Editing a minibinder against KdsC

The target is bacterial 3-deoxy-D-manno-octulosonate 8-phosphate phosphatase, KdsC.

Target sequence: MIKAVLLDIDGVLTNGKVIVDSQGNEFKSIDFKDIDAVFEMKRRGIKIGLLTGETTPITLFFKERFKPDFFYNGCKNKPAALAEIMEQSGISADEICYAGDGKYDIQIMKLVKYAASPANAIPEVKEISNILLERNGGDGCVWELMEKLQEKMNVH

Starting binder: MVSEDELDPEVAVRLLRNLKRRLKRAKKAGEKPKPSKSAEKFAKEVSNSSDPRVRELLREYRELLAQ

A model of the two together, with the target as the first chain:
């Protein structure tokens, strides 16, 4: 049974790229299907966490747009964030899905029962994943994750 | 040597304390606790830790589990 879905921002909610102008402004895109999926999971009582190593102003827009139950920016130690989430919520690692795409996701993905990766994740991340998404990051992979998690939750 | 794949000892201590707390609560509730797949995988990951606190907490967790 899953009670929490934790998401990396870049490479999961985004395609892992950033457009940067000559003044250093950053631009990222979000798939509306992923926004809908996050809110549907929340409506169903699933806790949502966003974990990012980034501290740029755009990360605050993700916080405001997705309204997560847990938000960690500047997060260089994702396993520590996991430990804190588990302590605060009482949710166990067996009730958590983490979706990641890069090397800084590997340690936390090894600690949760459900480790998900988008199609364009690095090979190392895919190797430790037990949920391999067919959609790319930023291209509806969280919507696809929601559908796959419904199937696992409905095992009678 | 600690590699990039090795869990921060401070985090391992926190996770082990959480596992021990959950096990104690299950025992007080009269349940026969069975280690989850995640707990078994985590215990294996930290079994070779050189940190004395991690080693002590892991030993205590395993003793509680065996009771």
């Amino acid at each position: 049974m899953i009670k929490a879905v934790l998401l990396d921002i870049d490479g999961v909610l985004t395609n892992g790229k950033v457009i940067v102008d000559s003044q250093g402004n950053e631009f990222k895109s979000i798939d509306f299907k992923d926004i809908d999926a996050v809110f549907e999971m929340k409506r169903r009582g699933i806790k949502i966490g966003l974990l990012t190593g980034e501290t740029t102003p755009i990360t605050l827009f993700f916080k405001e747009r997705f309204k997560p139950d847990f938000f960690y920016n500047g997060c260089k130690n994702k396993p520590a964030a996991l430990a804190e989430i588990m302590e605060q919520s009482g949710i166990s690692a067996d009730e958590i899905c983490y979706a990641g795409d890069g090397k800084y996701d590997i340690q936390i993905m090894k600690l949760v029962k459900y480790a998900a990766s988008p199609a364009n994740a690095i090979p190392e991340v895919k190797e430790i994943s037990n949920i391999l998404l067919e959609r790319n990051g930023g291209d509806g992979c969280v919507w696809e994750l929601m559908e796959k998690l419904q199937e696992k939750m409905n095992v009678h | 040597m600690v590699s990039e794949d090795e869990l921060d000892p401070e985090v391992a201590v926190r996770l082990l304390r959480n596992l021990k707390r959950r096990l104690k609560r299950a025992k007080k509730a009269g349940e026969k606790p069975k280690p989850s797949k995640s707990a078994e995988k985590f215990a294996k990951e930290v079994s070779n830790s050189s940190d004395p606190r991690v080693r002590e907490l892991l030993r205590e967790y395993r003793e509680l589990l065996a009771q």

All structures and binding effects here come from computational prediction, not from bench experiments.

The first mutant combines D5E and L15E, and its complex with the target is predicted to be far weaker than that of the starting design, our initial running best. Binder L15, in the first helix, rests against target A83, M86 and L111, while loop residue D5 hydrogen bonds through its backbone to target Q107. The mutant cannot be placed reliably. Putting a charge on that greasy patch is the likelier problem, though the edits are not tested separately.

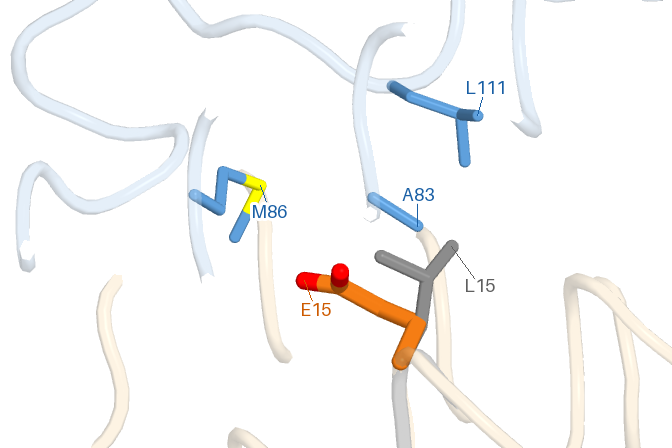
L15E is overlaid on the earlier pose near target A83, M86 and L111, with the old side chain gray, the new one orange and target residues blue. Only one of the repeated predictions is pictured each time, with dashes for its possible hydrogen bonds; the discussion ignores those that don't recur across predictions.

With E4D, E6M and L7I, the binder appears in the model to bind much less tightly. In the running best, binder loop residues E4 and E6 make backbone hydrogen bonds to target Q107, and L7 lies against target P79. No dependable pose remains. Isoleucine branches closer to the backbone than leucine and might reshape the loop, but the contacts don't single out a cause.

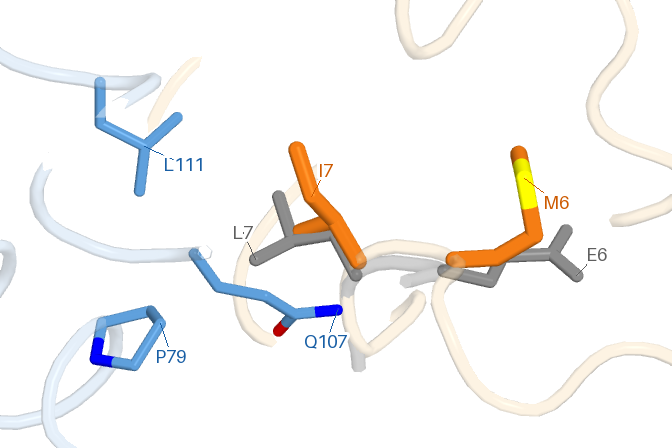
L7I and E6M are shown with target P79, Q107 and L111.

Making V11A, R14K and S36A in the binder is expected to lower affinity sharply. V11 covers target P79 and A80, R14 lies along target A83 and E84 and forms a salt bridge with E87, and loop residue S36 hydrogen bonds to target D94. The new placement is uncertain. Each edit looks mild, but together they remove nonpolar surface, a guanidinium group and a hydroxyl, and those losses may add up.

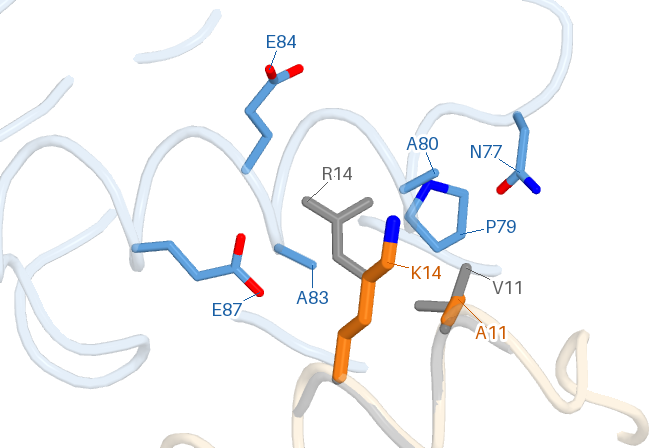
R14K and V11A are overlaid on the earlier pose near target P79, A80, A83 and E87.

Versus the running best, the D5Q, L7F, D8S mutant is predicted to bind far worse. These edits fall in the binder's opening loop, where D5 bonds to target Q107, L7 meets P79 and D8 hydrogen bonds to N77. The model finds no convincing arrangement. Phenylalanine may be too bulky, or serine too short to stand in for aspartate.

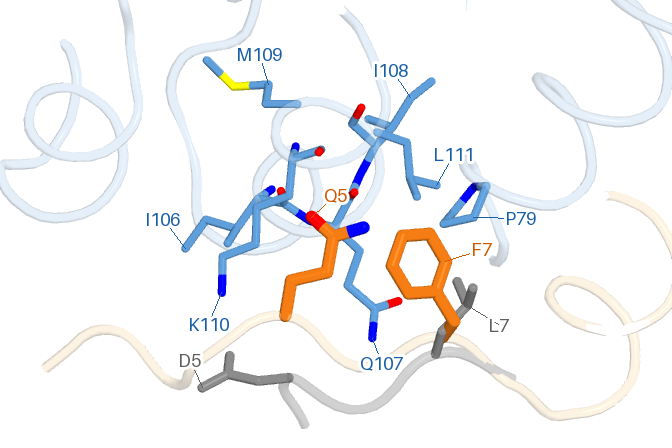
D5Q and L7F are overlaid on the earlier pose near target P79, Q107 and L111.

The complex with the N18R, K41I mutant is computed to be much weaker than with the running best. Binder N18, in the first helix, only grazes target M86 and E87, and K41, in the second, only grazes target K110. Those slight contacts don't explain why the pose becomes unreliable.

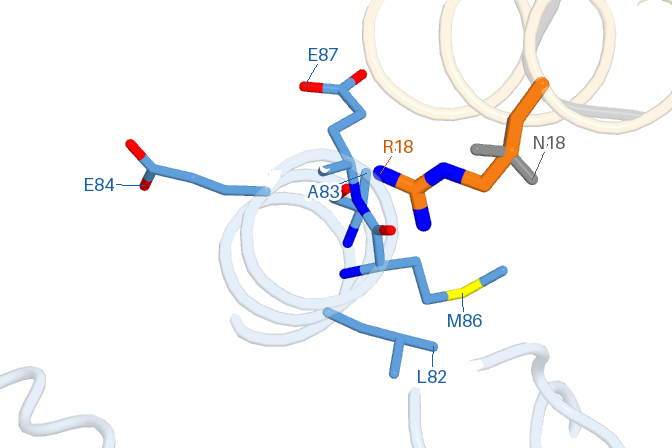
N18R is overlaid on the earlier pose near target A83, M86 and E87.

With D5E and N18A, the modelled binder appears to hold the target far less tightly. Glutamate keeps the charge of binder D5 and could in principle keep its backbone bond to target Q107, while alanine trims a residue that hardly reaches the target. Yet no trustworthy pose emerges, and the contacts offer no clear reason.

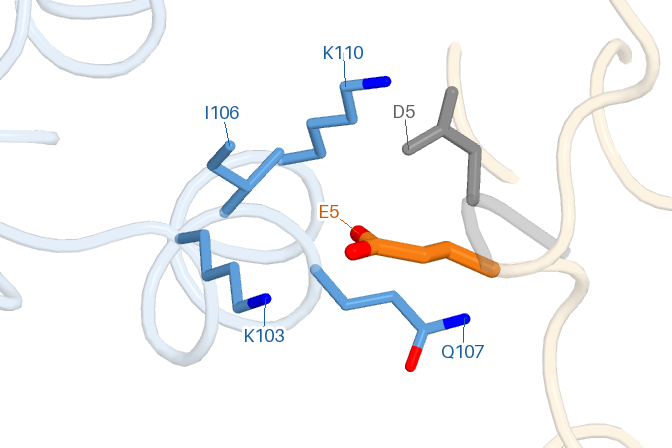
D5E is shown with target K103, Q107 and K110.

The edits R14A and R22E are expected to cut affinity heavily. On the binder's first helix, R14 pairs with target E87, and R22 lies against target S92 and hydrogen bonds to the backbone of G90. The mutant's position is unresolved. Alanine cannot form a salt bridge and glutamate cannot donate a hydrogen bond to a carbonyl, so both arginine anchors are plausibly lost.

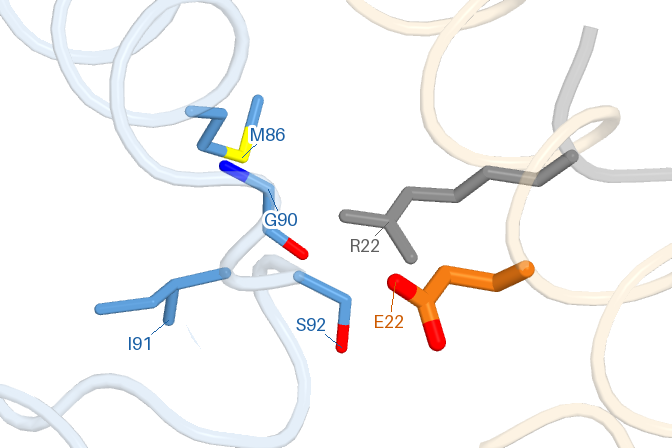
R22E is shown with target M86, G90, I91 and S92.

Against the running best, V11W, R22F and S38E together bind far worse in the prediction. Binder V11 sits on target P79 and A80, R22 bonds to target G90, and S38, early in the second helix, hydrogen bonds to target D94 through both backbone and side chain. No reliable pose survives. Tryptophan could crowd its site, phenylalanine lacks arginine's donors, and glutamate may repel D94.

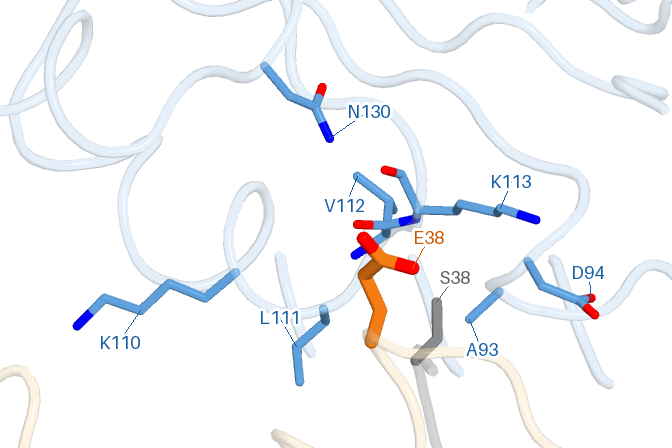
S38E is shown with target A93, D94 and K113.

The complex with the S38A, F42V mutant is predicted to be tighter than with the running best. Binder A38 gives up serine's side-chain bond to target D94, keeps the backbone one, and nestles against A93, D94 and K113. Binder V42 rests on target L111, which phenylalanine only brushed. Elsewhere, binder L7 gains contact with target L111, K41 bonds to the backbone of target V112 and E45 meets target K110, while R14 leaves target E84. The smaller side chains may let the second helix settle closer. Both edits carry forward.

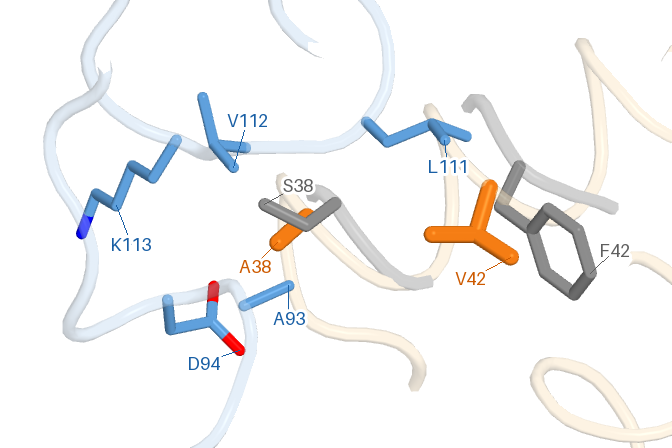
S38A and F42V are shown with target A93, D94, L111 and K113.

With D8G and A38E, the binder appears, by computation, to bind much less tightly than this new running best. Glycine removes the side chain that bonds to target N77, and glutamate puts a long acid where alanine fits against target A93, D94 and K113. The pose is uncertain. Both mutants with glutamate at binder position 38 fare badly, consistent with crowding or repulsion, though each has other edits.

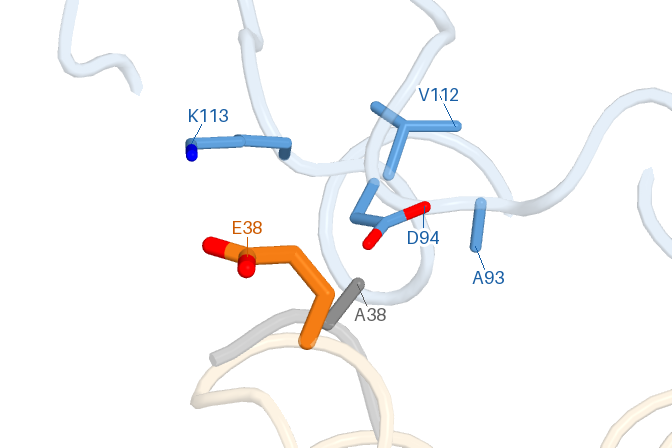
A38E is shown with target A93, D94, V112 and K113.

Introducing R14I and K37P is expected to reduce affinity greatly. Binder I14 touches target A83 and E87 but cannot make arginine's salt bridge, and P37, in the second helix, only skims target D94 and K113. Binder R21 now pairs with target E87 and N18 meets M86, but the loop's bonds from E6 to target Q107 and from D8 to target N77 disappear. The replacement salt bridge seemingly does not make up for these losses.

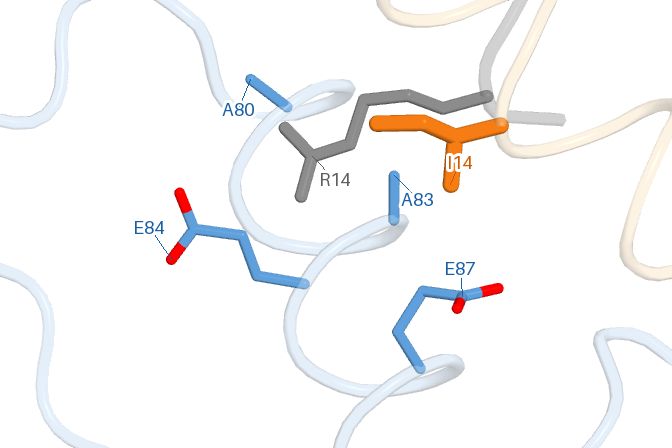
R14I is shown with target A80, A83, E84 and E87.

Relative to the running best, V11G with K41W is predicted to bind far worse. Binder V11 covers target P79 and A80, and K41 lies along target K110 while bonding to the V112 backbone. The model cannot settle on a placement. Glycine removes nonpolar contact and tends to loosen helices, and a rigid indole is probably a poor substitute for lysine's flexible reach.

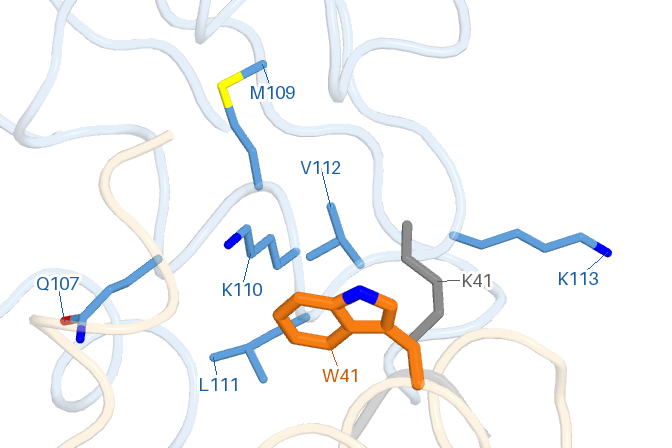
K41W is overlaid on the earlier pose near target M109, K110 and V112.

The complex with the E6L, D8A, S36K mutant is modelled as much weaker than with the running best. These binder loop residues hydrogen bond to target Q107, N77 and D94, respectively, E6 through its backbone. The mutant has no credible pose. Lysine might seem a good partner for D94, but its length may not suit a site served by a short hydroxyl, and alanine cannot replace aspartate's polar group.

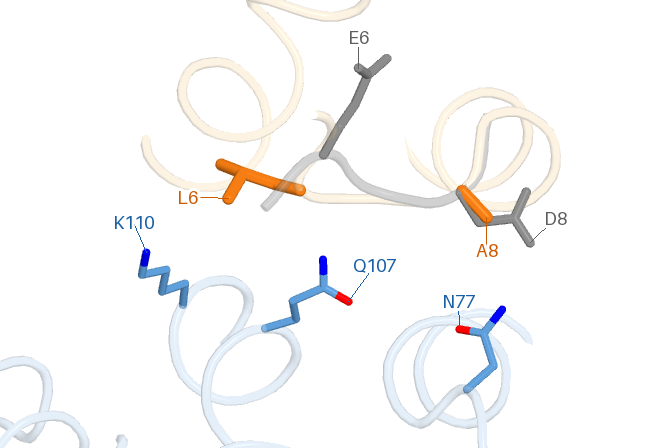
E6L and D8A are overlaid on the earlier pose near target N77, Q107 and K110.

With L7E, A38L and E45D, the binder appears far less tightly bound in the prediction. Binder L7 contacts target P79, Q107 and L111, A38 sits close against target A93, D94 and K113, and E45 lies on target K110 and L111. The new arrangement is unreliable. A charge on a mostly nonpolar patch, extra bulk in a snug spot and a shorter reach could each contribute.

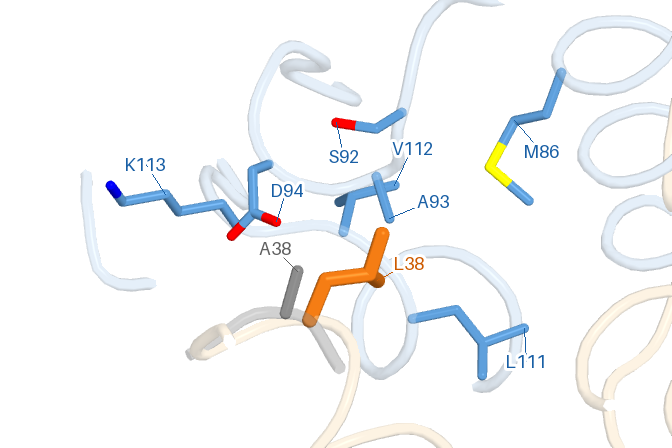
A38L is overlaid on the earlier pose near target A93, D94 and K113.

D5G and K37V in the binder are expected to raise affinity for the target. Binder K37 only brushed target D94, whereas V37 makes a backbone hydrogen bond to it and rests against target K113. G5 loses the backbone bond to target Q107 and keeps just a faint contact. Swapping a positive charge beside K113 for a compact nonpolar group plausibly helps, although glycine's share is unknown. This mutant becomes the running best.

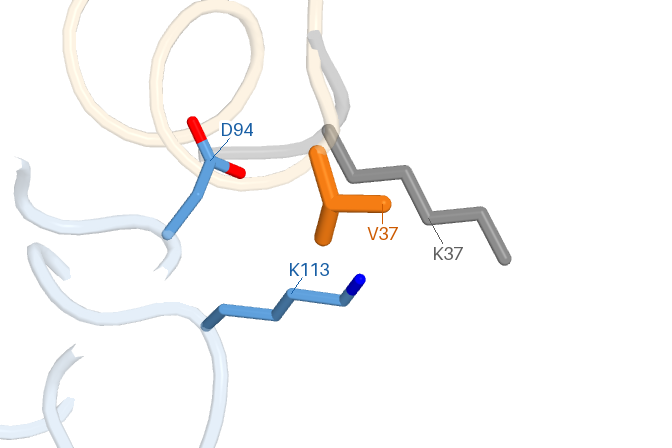
K37V is shown with target D94 and K113.

Versus that design, the R14N, L15I mutant is computed to bind far worse. Binder R14 bridges to target E87, and L15 fits against target A83, M86 and L111. No firm pose is found. Asparagine is short and neutral, and isoleucine, although just as greasy as leucine, may have the wrong shape.

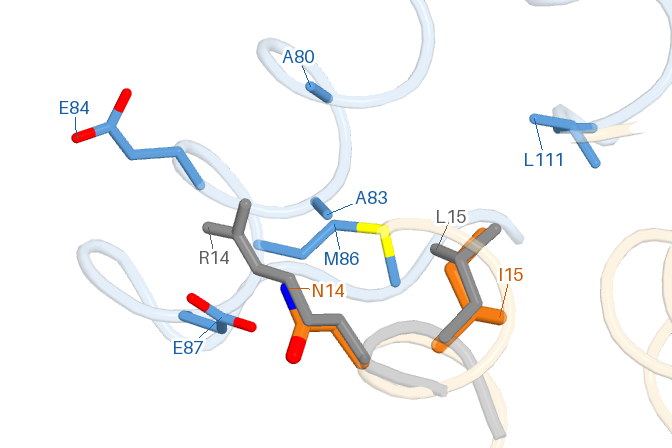
L15I and R14N are overlaid on the earlier pose near target A83, M86, E87 and L111.

The complex with the P35A, E40R, V42L mutant is predicted to be tighter than with the running best. Binder positions 35, in a loop, and 40, in the second helix, make no consistent target contact before or after. L42 touches target L111 more lightly than valine did, and binder E4 loses its backbone bond to target Q107. The contacts don't explain the gain, which may come from within the binder, since leucine favors helices more than valine does. All three edits are kept.

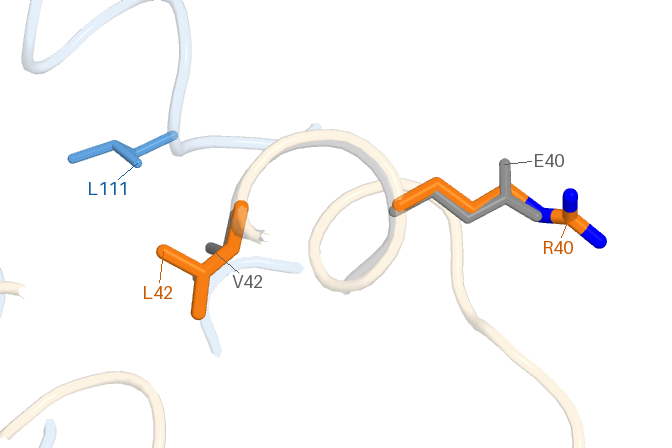
V42L and E40R are shown with target L111.

With R22N and V37D, the modelled binder appears to bind much less tightly. Binder D37 retains valine's contacts and adds a salt bridge to target K113. However, N22 loses arginine's bond to the target G90 backbone and scarcely reaches S92, while binder K41 loses its bond to the target M109 backbone and its side-on contact with V112. Shortening the arginine is a likely cost, but aspartate near target D94 could also hurt.

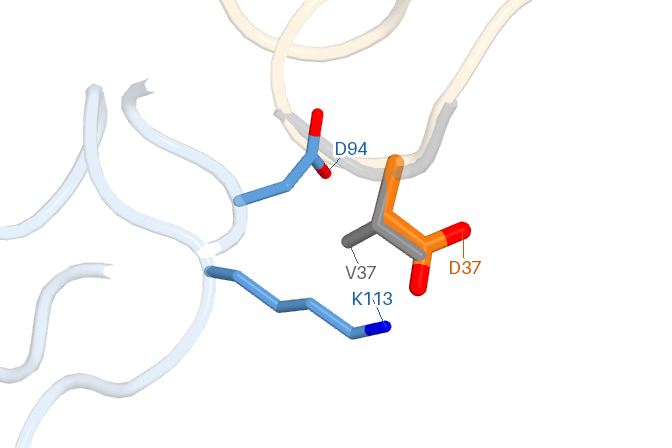
V37D is shown with target D94 and K113.

The best design overall carries D5G, P35A, K37V, S38A, E40R and F42L. It is predicted to bind far better than the start, with a confidently modelled interface.

Final binder: MVSEGELDPEVAVRLLRNLKRRLKRAKKAGEKPKASVAARKLAKEVSNSSDPRVRELLREYRELLAQ

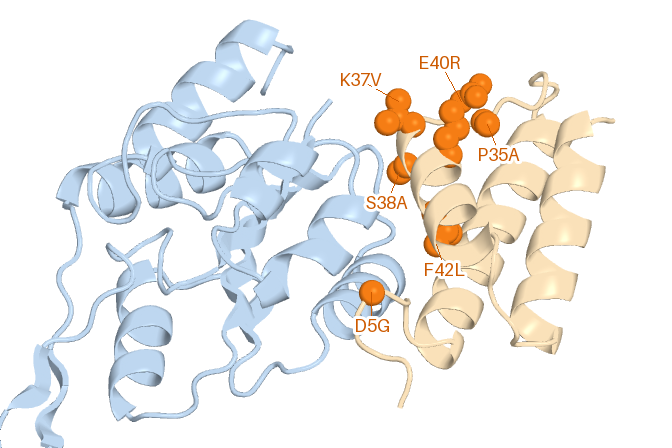
The whole final complex is shown with the target pale blue, the binder pale orange and side chains that differ from the start as orange spheres.

So what does this target want? The predictions favor modest nonpolar side chains, binder L7, V11 and L15, over the patch formed by target P79, A80, A83, M86 and L111. Around it, they favor long arginines at binder positions 14 and 22, reaching target E87 and the G90 backbone, and a loop that bonds to target Q107 through the E6 backbone and to N77 through D8.

At the second helix, they favor the short polar S36 followed by compact V37 and A38, whose backbones bond to target D94. Binder K41 supplies a flexible donor for the target M109 and V112 backbones, E45 lies along target K110 and L111, and position 42 does well with an aliphatic residue.

The predictions argue against charges on the nonpolar patch, bulk or acid at binder position 38, and replacing either arginine. Every mutant combines edits, so treat these as patterns rather than proof about any single residue.